Editing a nanobody against a Phyllobacteriaceae antitoxin domain protein

The starting design was a 122-residue nanobody, modelled against an antitoxin Xre/MbcA/ParS-like toxin-binding domain-containing protein from Phyllobacteriaceae. All structures and binding effects described here were computed, not measured. Numbering is sequential along each chain, with no antibody scheme applied.

Target: MTVRAETAVINSLKSSGFTLPEITRLVVSKRSLERRQQNREPLSATESDRALRLSRIHDHAVRVFGSAEKANRWLRKPSRALDGVVPLDLLASETGAHIVDSELHAIDHGMFA

Starting design: QVQLQESGGGSVQPGGSLTLSCAASGYTDNILKTGWFRQAPGKENEGVAAISSASGSTTYADSVKGRFTISRDNAKDTVYLRMNSLKPEDTAIYYCASEVFDEDINGKVTYWGQGTQVTVSS

A model of the two together, with the target as the first chain:
Amino acid sequence: MTVRAETAVINSLKSSGFTLPEITRLVVSKRSLERRQQNREPLSATESDRALRLSRIHDHAVRVFGSAEKANRWLRKPSRALDGVVPLDLLASETGAHIVDSELHAIDHGMFA
Amino acid sequence: QVQLQESGGGSVQPGGSLTLSCAASGYTDNILKTGWFRQAPGKENEGVAAISSASGSTTYADSVKGRFTISRDNAKDTVYLRMNSLKPEDTAIYYCASEVFDEDINGKVTYWGQGTQVTVSS
């Protein structure tokens, strides 16, 4: 089953605190987004997966930190646990997203580990 | 950046009750989870109970389930461990620990209290 999200999902990402430059780096190029909006065309399957990836990671971070403000700060600052990598920069790939998701899990758990 | 002060320890007979307090001060807004650990003579440190700051969800060691209750007073930045039906096996130094999000490293750091003695003896 192929899932293609409407371009309106971009507004949802902005409401979550992602900037347009971040979205065009991580989800869909500026040129492609403009074309799809003009033509009322949905995002591609790959672009839709990237948008959903950002949404899932953001939702997880909000649950861990208790607020969107804290979650958005964490995503954009170098993390010592990630060897100085900015978590947002890892969201360009599924492997990087898994690393970010695992770190969020570790932050949320481990007191009795 | 965060200081923890335990209180409420003491001596009680088997079957007795005590309530431990862990008062946090400093930059407490970033506390993620607070818990109690204990160390009996000759034994390794053991997790007892923990409570999440965001969700309020709790975790207990099997050895204390049904007897101990952890709770949090958000207004006082204080976490409590109510210990009922105490047994000699509960004799230990009890430590409060908080996992705190440290924005300088963008990561988790653990702070420990100094400990409070609980003695359960006939």
């Amino acid at each position: 089953m192929t899932v293609r999200a409407e371009t309106a999902v971009i507004n949802s990402l902005k409401s979550s605190g992602f900037t347009l430059p971040e979205i065009t780096r991580l989800v869909v190029s500026k040129r492609s987004l403009e074309r799809r909006q003009q033509n009322r065309e949905p995002l591609s399957a790959t672009e839709s997966d990237r948008a959903l990836r950002l949404s899932r990671i953001h939702d997880h971070a909000v649950r861990v930190f208790g607020s969107a403000e804290k979650a958005n700060r964490w995503l954009r600052k170098p993390s010592r646990a990630l060897d100085g990598v900015v978590p947002l920069d890892l969201l360009a790939s599924e492997t990087g997203a898994h690393i970010v998701d695992s770190e969020l899990h570790a932050i949320d758990h481990g007191m009795f580990a | 950046q965060v200081q923890l002060q335990e209180s409420g320890g003491g001596s009680v007979q088997p079957g007795g009750s005590l309530t431990l307090s862990c008062a946090a001060s400093g930059y407490t807004d970033n506390i993620l989870k607070t818990g109690w650990f204990r160390q009996a003579p000759g034994k390794e440190n053991e997790g007892v109970a923990a409570i999440s700051s965001a969700s309020g969800s709790t975790t207990y060691a099997d050895s204390v389930k049904g007897r101990f209750t952890i709770s949090r007073d958000n207004a006082k930045d204080t976490v409590y461990l109510r210990m009922n039906s105490l047994k000699p096996e509960d004799t230990a130094i009890y430590y409060c620990a908080s996992e705190v999000f440290d924005e300088d490293i963008n990561g988790k750091v653990t702070y420990w209290g100094q400990g409070t003695q609980v003695t359960v003896s006939s």

The nanobody's CDR3 lay along a helix and loop of the target, reaching from Phe65 to Arg80 and also touching Ala106 and Ile107. Binder residues Lys33, Phe37, Ala50, Thr59 and Glu99 gathered around the target's Met111 and Phe112, near its C-terminus. In CDR1, Asp29 formed a salt bridge with target Lys70.

The first edit was Phe101 to Trp in CDR3, where the phenylalanine packed against target Phe65 and Trp74. By the model's reckoning, the variant was a stronger binder than the start, and it became the working design. Tryptophan kept both contacts and added target Ile107. A few contacts elsewhere came and went, but the larger ring probably covered this hydrophobic patch more fully.

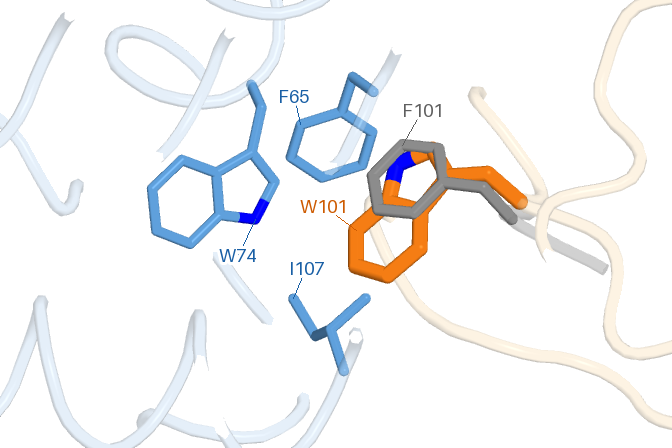
Phe101 to Trp, with the old side chain in gray, the new one in orange and target Phe65, Trp74 and Ile107 in blue. These views use one predicted model apiece and draw its polar contacts as dashes; only those that persist from model to model count as bonds in the text.

Ala97 to Ser changed a residue at the base of CDR3 that only grazed target Met111. Honestly, the prediction looked like a wash, so alanine stayed. Serine made the same glancing contact, with no apparent partner for its hydroxyl.

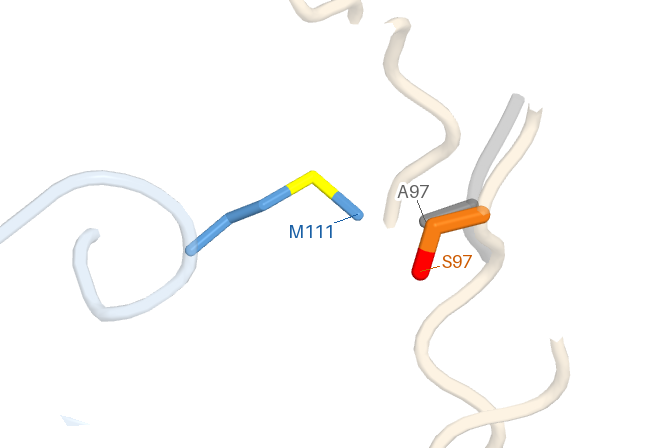
Ala97 to Ser, beside target Met111.

Trp101 to Gly removed the ring lying against target Phe65, Trp74 and Ile107. Set against the working design, its predicted binding was indistinguishable, and tryptophan was retained. Glycine made no steady contact, but the nanobody shifted, and its Lys33 traded the backbone of target Asp108 for those of Ala106, His109 and Gly110. The new pose may have compensated, so the tie need not mean the ring was idle.

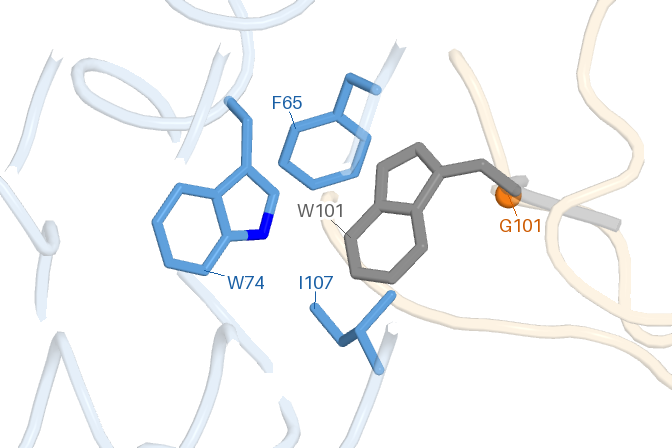
Trp101 to Gly, with target Phe65, Trp74 and Ile107.

Next came Lys33 to Leu in CDR1. The lysine hydrogen-bonded to the backbone of target Asp108 and rested against Met111. With leucine in place, the target was predicted to be engaged as well as before, and the edit was left out. Leucine preserved only the Met111 contact, and binder Lys108 lost its hydrogen bonds to the target backbone too. Those polar contacts apparently added little.

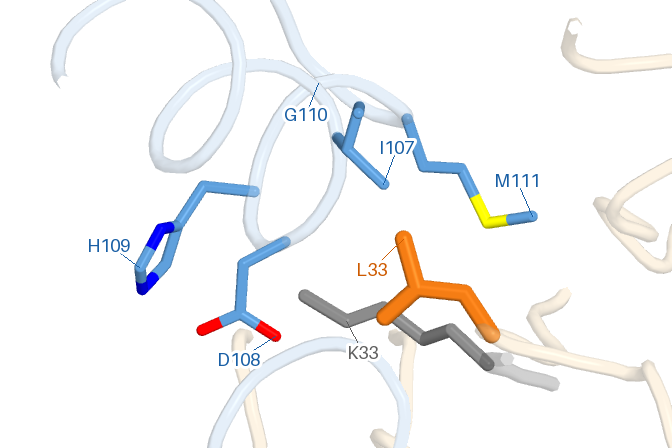
Lys33 to Leu, alongside target Ile107 through Met111.

Asn106 to Arg replaced a CDR3 residue that nestled against target Trp74 and Lys77 and hydrogen-bonded to both backbones. The model made this a far weaker binder, and it was discarded. The variant could not be placed reliably, leaving no contacts to inspect. A long, positive side chain plausibly could not reproduce asparagine's close fit, especially near target Lys77 and Arg80.

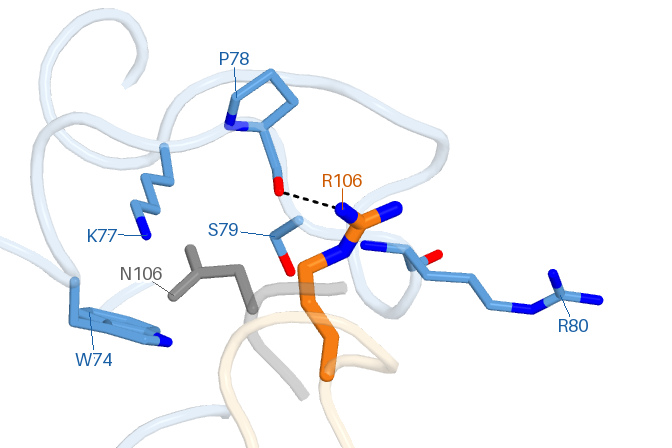
Asn106 to Arg, near target Trp74, Lys77 and Arg80.

Ile105 to Glu put an acid where the binder's isoleucine leaned on target Arg80. The computed result looked like a draw, and isoleucine remained. Glutamate did form a salt bridge with Arg80, but such a pair may barely repay the cost of stripping water from both charges.

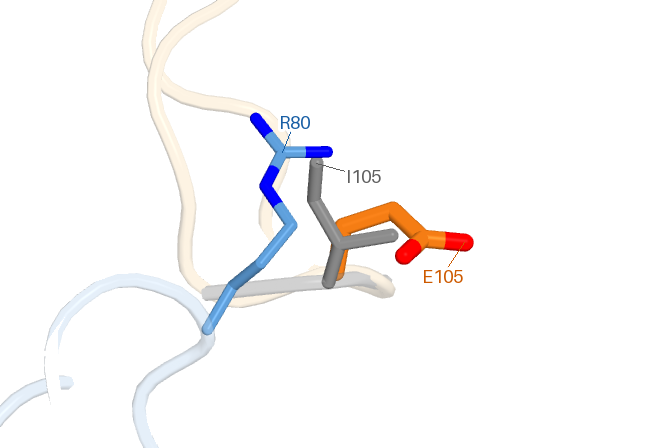
Ile105 to Glu, opposite target Arg80.

Ser52 to Ala removed a hydroxyl from a CDR2 residue that just brushed target Asp108. Compared with the working design, modelled binding was about equal, so serine stayed. Alanine brushed Asp108 in the same way. Binder Lys108 again lost its hydrogen bonds without evident cost.

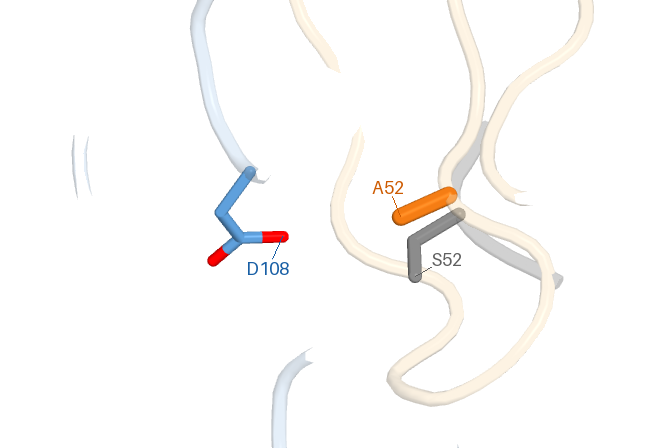
Ser52 to Ala, beside target Asp108.

Gly35 to Arg added a long side chain at the end of CDR1, where glycine had faint contact with target Met111. With arginine there, predicted engagement was far worse, and the edit was dropped. No convincing pose emerged. Glycine probably leaves room for the target's C-terminal loop, which arginine would crowd.

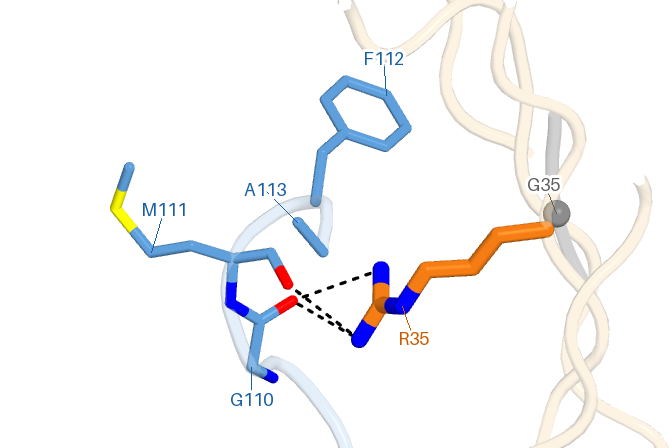
Gly35 to Arg, near target Gly110, Met111, Phe112 and Ala113.

Ala54 to Val enlarged a CDR2 residue that lightly touched the target from Arg63 to Gly66. The model reckoned this a stronger binder, and it joined Trp101 in the working design. Valine packed against target Val64 and Phe65, while binder Leu32 lost its packing on Phe65. The two extra methyl groups seem to have filled a small hydrophobic gap.

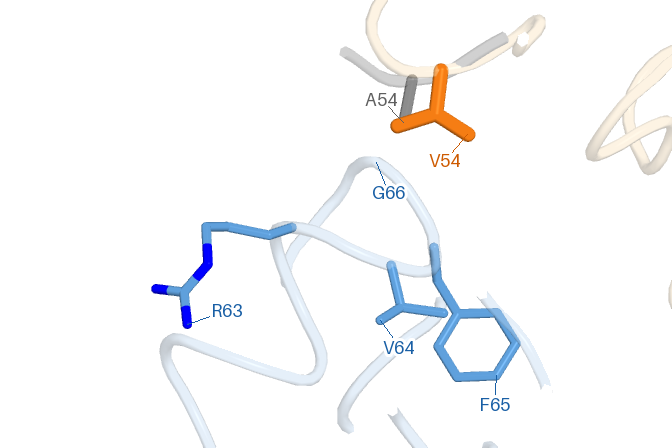
Ala54 to Val, with target Arg63, Val64, Phe65 and Gly66.

Ala97 to Arg returned to the binder position that skimmed target Met111. In the prediction this looked like no real change, and it was not adopted. Arginine reached the Met111 backbone and made a hydrogen bond. With alanine, serine and arginine all comparable, the position appeared tolerant but offered little.

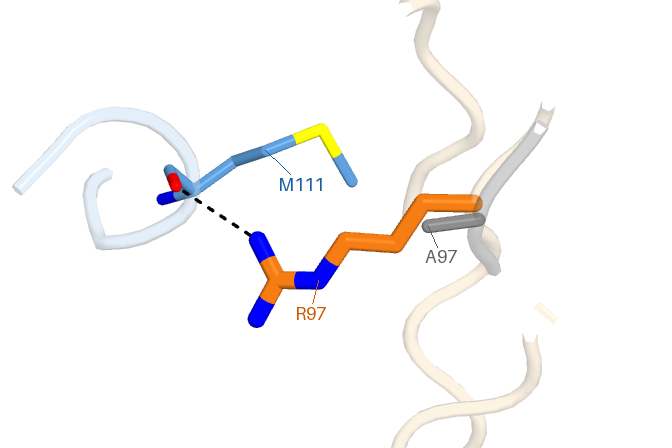
Ala97 to Arg, beside target Met111.

Leu32 to Pro altered a CDR1 residue that now only grazed target Val64, Phe65 and Ile107. Against the working design, predicted binding was far inferior, so leucine stayed. Proline had no steady target contact, and the neighbouring Lys33 gained contacts with target Ile107 and Asp108. Losing such light contacts hardly explains the drop; proline's constrained backbone may have distorted the loop.

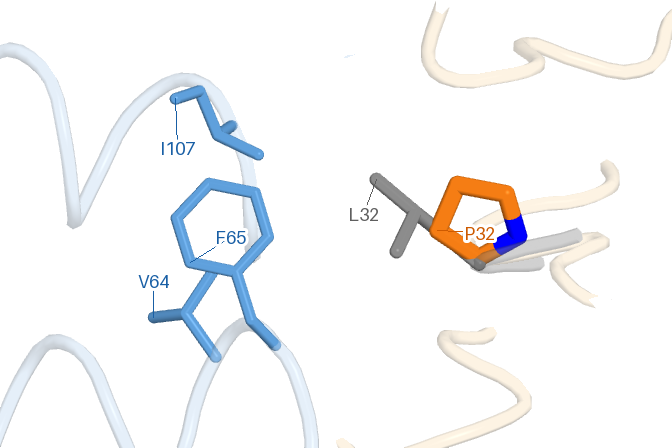
Leu32 to Pro, with target Val64, Phe65 and Ile107.

Ile105 to Glu was tried again with Val54 present, the isoleucine still resting on target Arg80. The target was engaged about equally well in the model, and the working design stood. This time glutamate merely skimmed target Pro78 and Arg80, so the earlier salt bridge was not dependable.

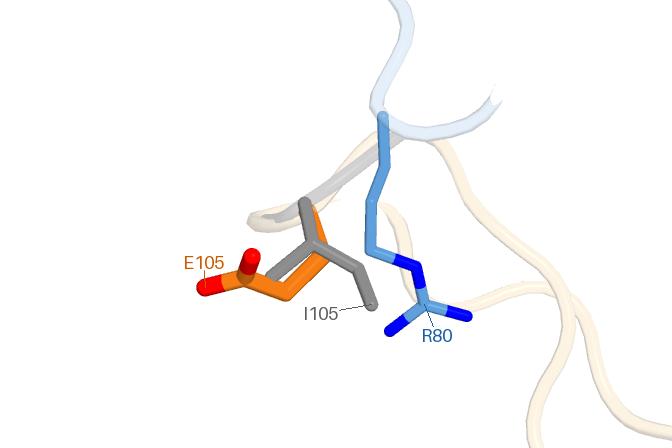
Ile105 to Glu, next to target Arg80.

Glu103 to Lys reversed a charge in CDR3. The glutamate formed salt bridges with target Arg73 and Lys77, and its backbone hydrogen-bonded to Lys77. By the model's estimate, the variant was a far weaker binder, and it was set aside. It had no trustworthy pose. A likely cause was repulsion between the new lysine and the target's positive side chains.

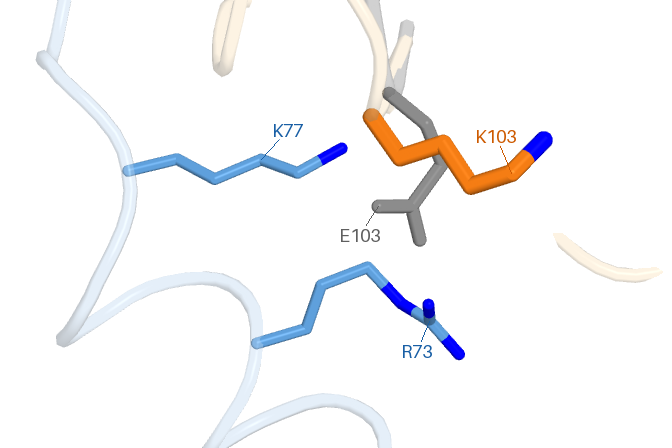
Glu103 to Lys, near target Arg73 and Lys77.

Val54 to Ser put a small polar residue where the binder's valine packed against target Val64 and Phe65. The prediction looked like a step backward, and valine was kept. Serine hydrogen-bonded to the backbone of target Arg63, and binder Leu32 returned to Phe65. Neither apparently made up for valine's hydrophobic packing.

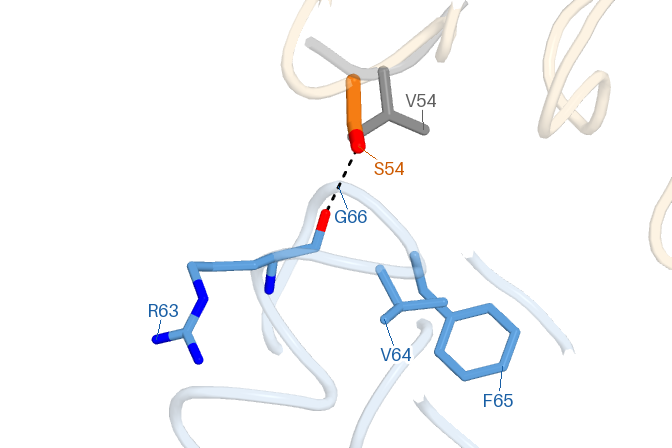
Val54 to Ser, with target Arg63, Val64, Phe65 and Gly66.

Val54 to Trp placed a large ring at that same contact with target Val64 and Phe65. Set beside the working design, its computed binding was far inferior, so valine again remained. Tryptophan touched both residues, added target Gly66 and hydrogen-bonded to the Phe65 backbone. These contacts do not explain the loss, though changes at binder Leu32, Lys33 and Ser52 suggest the loops had to adjust to its bulk.

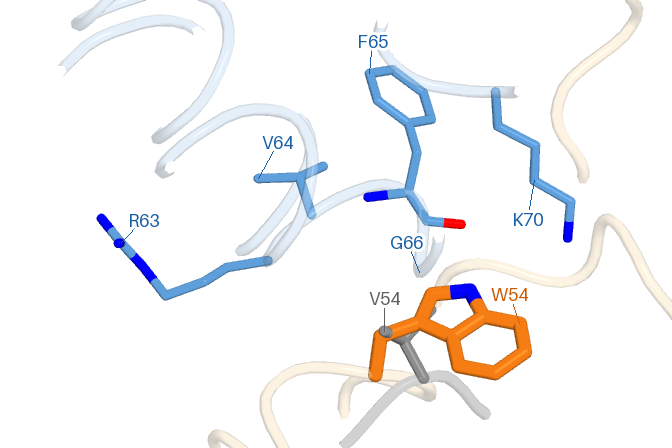
Val54 to Trp, with target Arg63 through Gly66 and Lys70.

Trp101 to Gly was repeated with Val54 present, again removing the ring from target Phe65, Trp74 and Ile107. With glycine in place, predicted engagement was far worse, and tryptophan stayed. Glycine had no lasting contact, and binder Val54 came off Phe65. The earlier shift in pose did not recur, which may be why the loss of the ring now told.

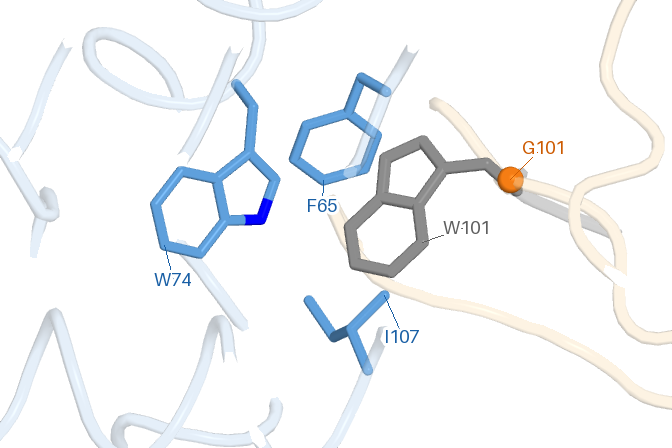
Trp101 to Gly, beside target Phe65, Trp74 and Ile107.

Trp101 to Glu offered an acid to those same three hydrophobic target residues. The model judged the variant a far weaker binder, and it was not carried forward. Glutamate retained only the Phe65 contact, and binder Glu103 lost its salt bridge to target Lys77. A carboxylate was probably a poor cover for this nonpolar patch.

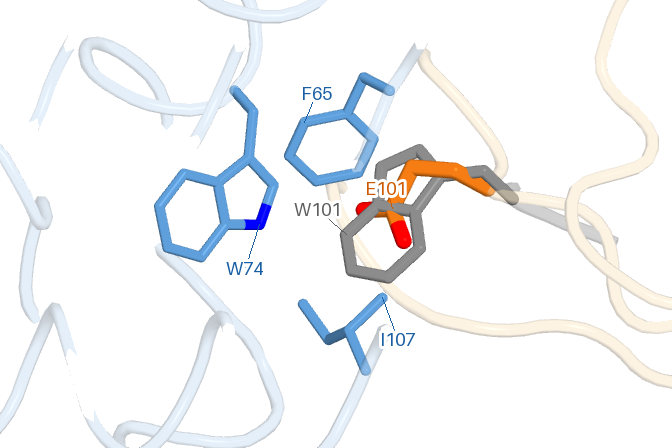
Trp101 to Glu, with target Phe65, Trp74 and Ile107.

Glu103 to Trp exchanged the binder's salt-bridge partner for target Arg73 and Lys77 for an uncharged ring. Honestly, the prediction looked like an improvement, and this became the working design. Tryptophan packed against target Phe65, Lys70, Arg73 and Trp74. Binder Leu32 regained Phe65, and Ile105 made a backbone hydrogen bond with target Arg80. A ring can lie against both aromatic neighbours and the hydrocarbon stems of basic residues, which seemingly outweighed the salt bridges without the repulsion expected of lysine.

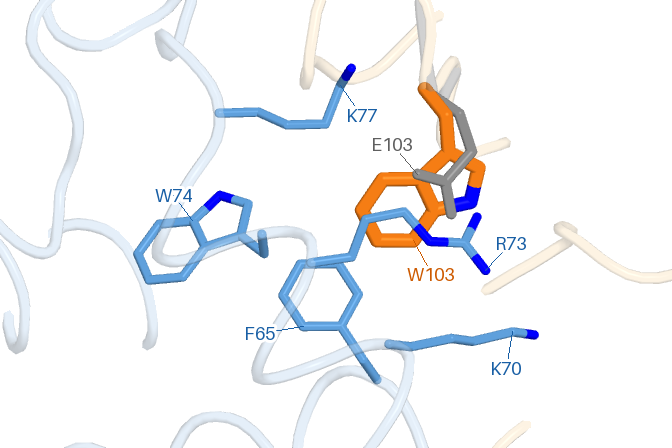
Glu103 to Trp, with target Phe65, Lys70, Arg73, Trp74 and Lys77.

Ser98 to Pro changed a residue near the start of CDR3 that scarcely touched target Met111. Relative to the working design, predicted binding was inferior, and serine was retained. Proline made no steady contact. So small a change in contacts explains little, but proline lacks a backbone NH and may have disturbed the base of the loop.

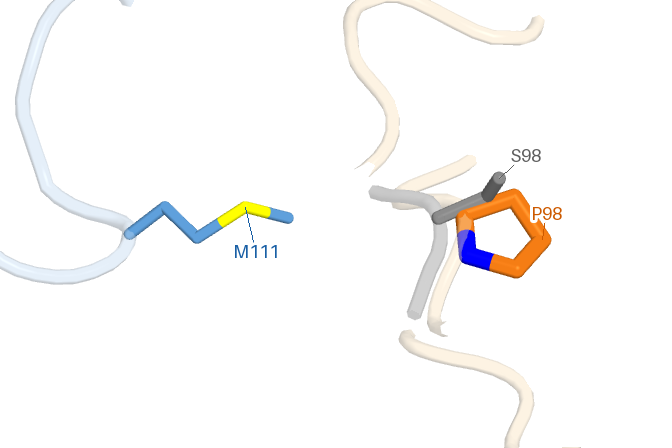
Ser98 to Pro, near target Met111.

The best design overall carried Ala54 to Val, Phe101 to Trp and Glu103 to Trp. It was predicted to bind far better than the start, with a confidently modelled interface.

Final design: QVQLQESGGGSVQPGGSLTLSCAASGYTDNILKTGWFRQAPGKENEGVAAISSVSGSTTYADSVKGRFTISRDNAKDTVYLRMNSLKPEDTAIYYCASEVWDWDINGKVTYWGQGTQVTVSS

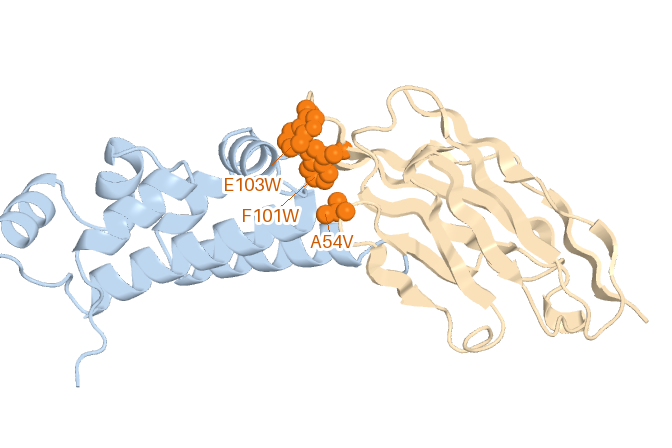
The whole final complex, with the target in pale blue, the binder in pale orange and the side chains that differ from the start as orange spheres.

Above all, the predictions favor hydrophobic cover of target Phe65, Trp74 and their neighbours. That means tryptophan at binder positions 101 and 103 and a compact nonpolar residue at 54, where valine did better than alanine, serine or tryptophan. Leu32 sits alongside on Phe65, and Asn106 supplies short-range hydrogen bonds to the backbone of target Trp74 and Lys77. Binder Lys33, Phe37, Ala50, Thr59 and Glu99 hold target Met111 and Phe112, although of these only position 33 was tested, and it accepted leucine.

The predictions argue against arginine at binder positions 35 and 106, lysine at 103, glutamate at 101 and proline at 32 or 98. Glycine at 101 was tolerated only when the pose shifted. Positions 52, 97 and 105 accepted the edits tried but gained nothing, even from a new hydrogen bond or salt bridge. In the model, this target rewarded well-fitted nonpolar packing more than added polar contacts.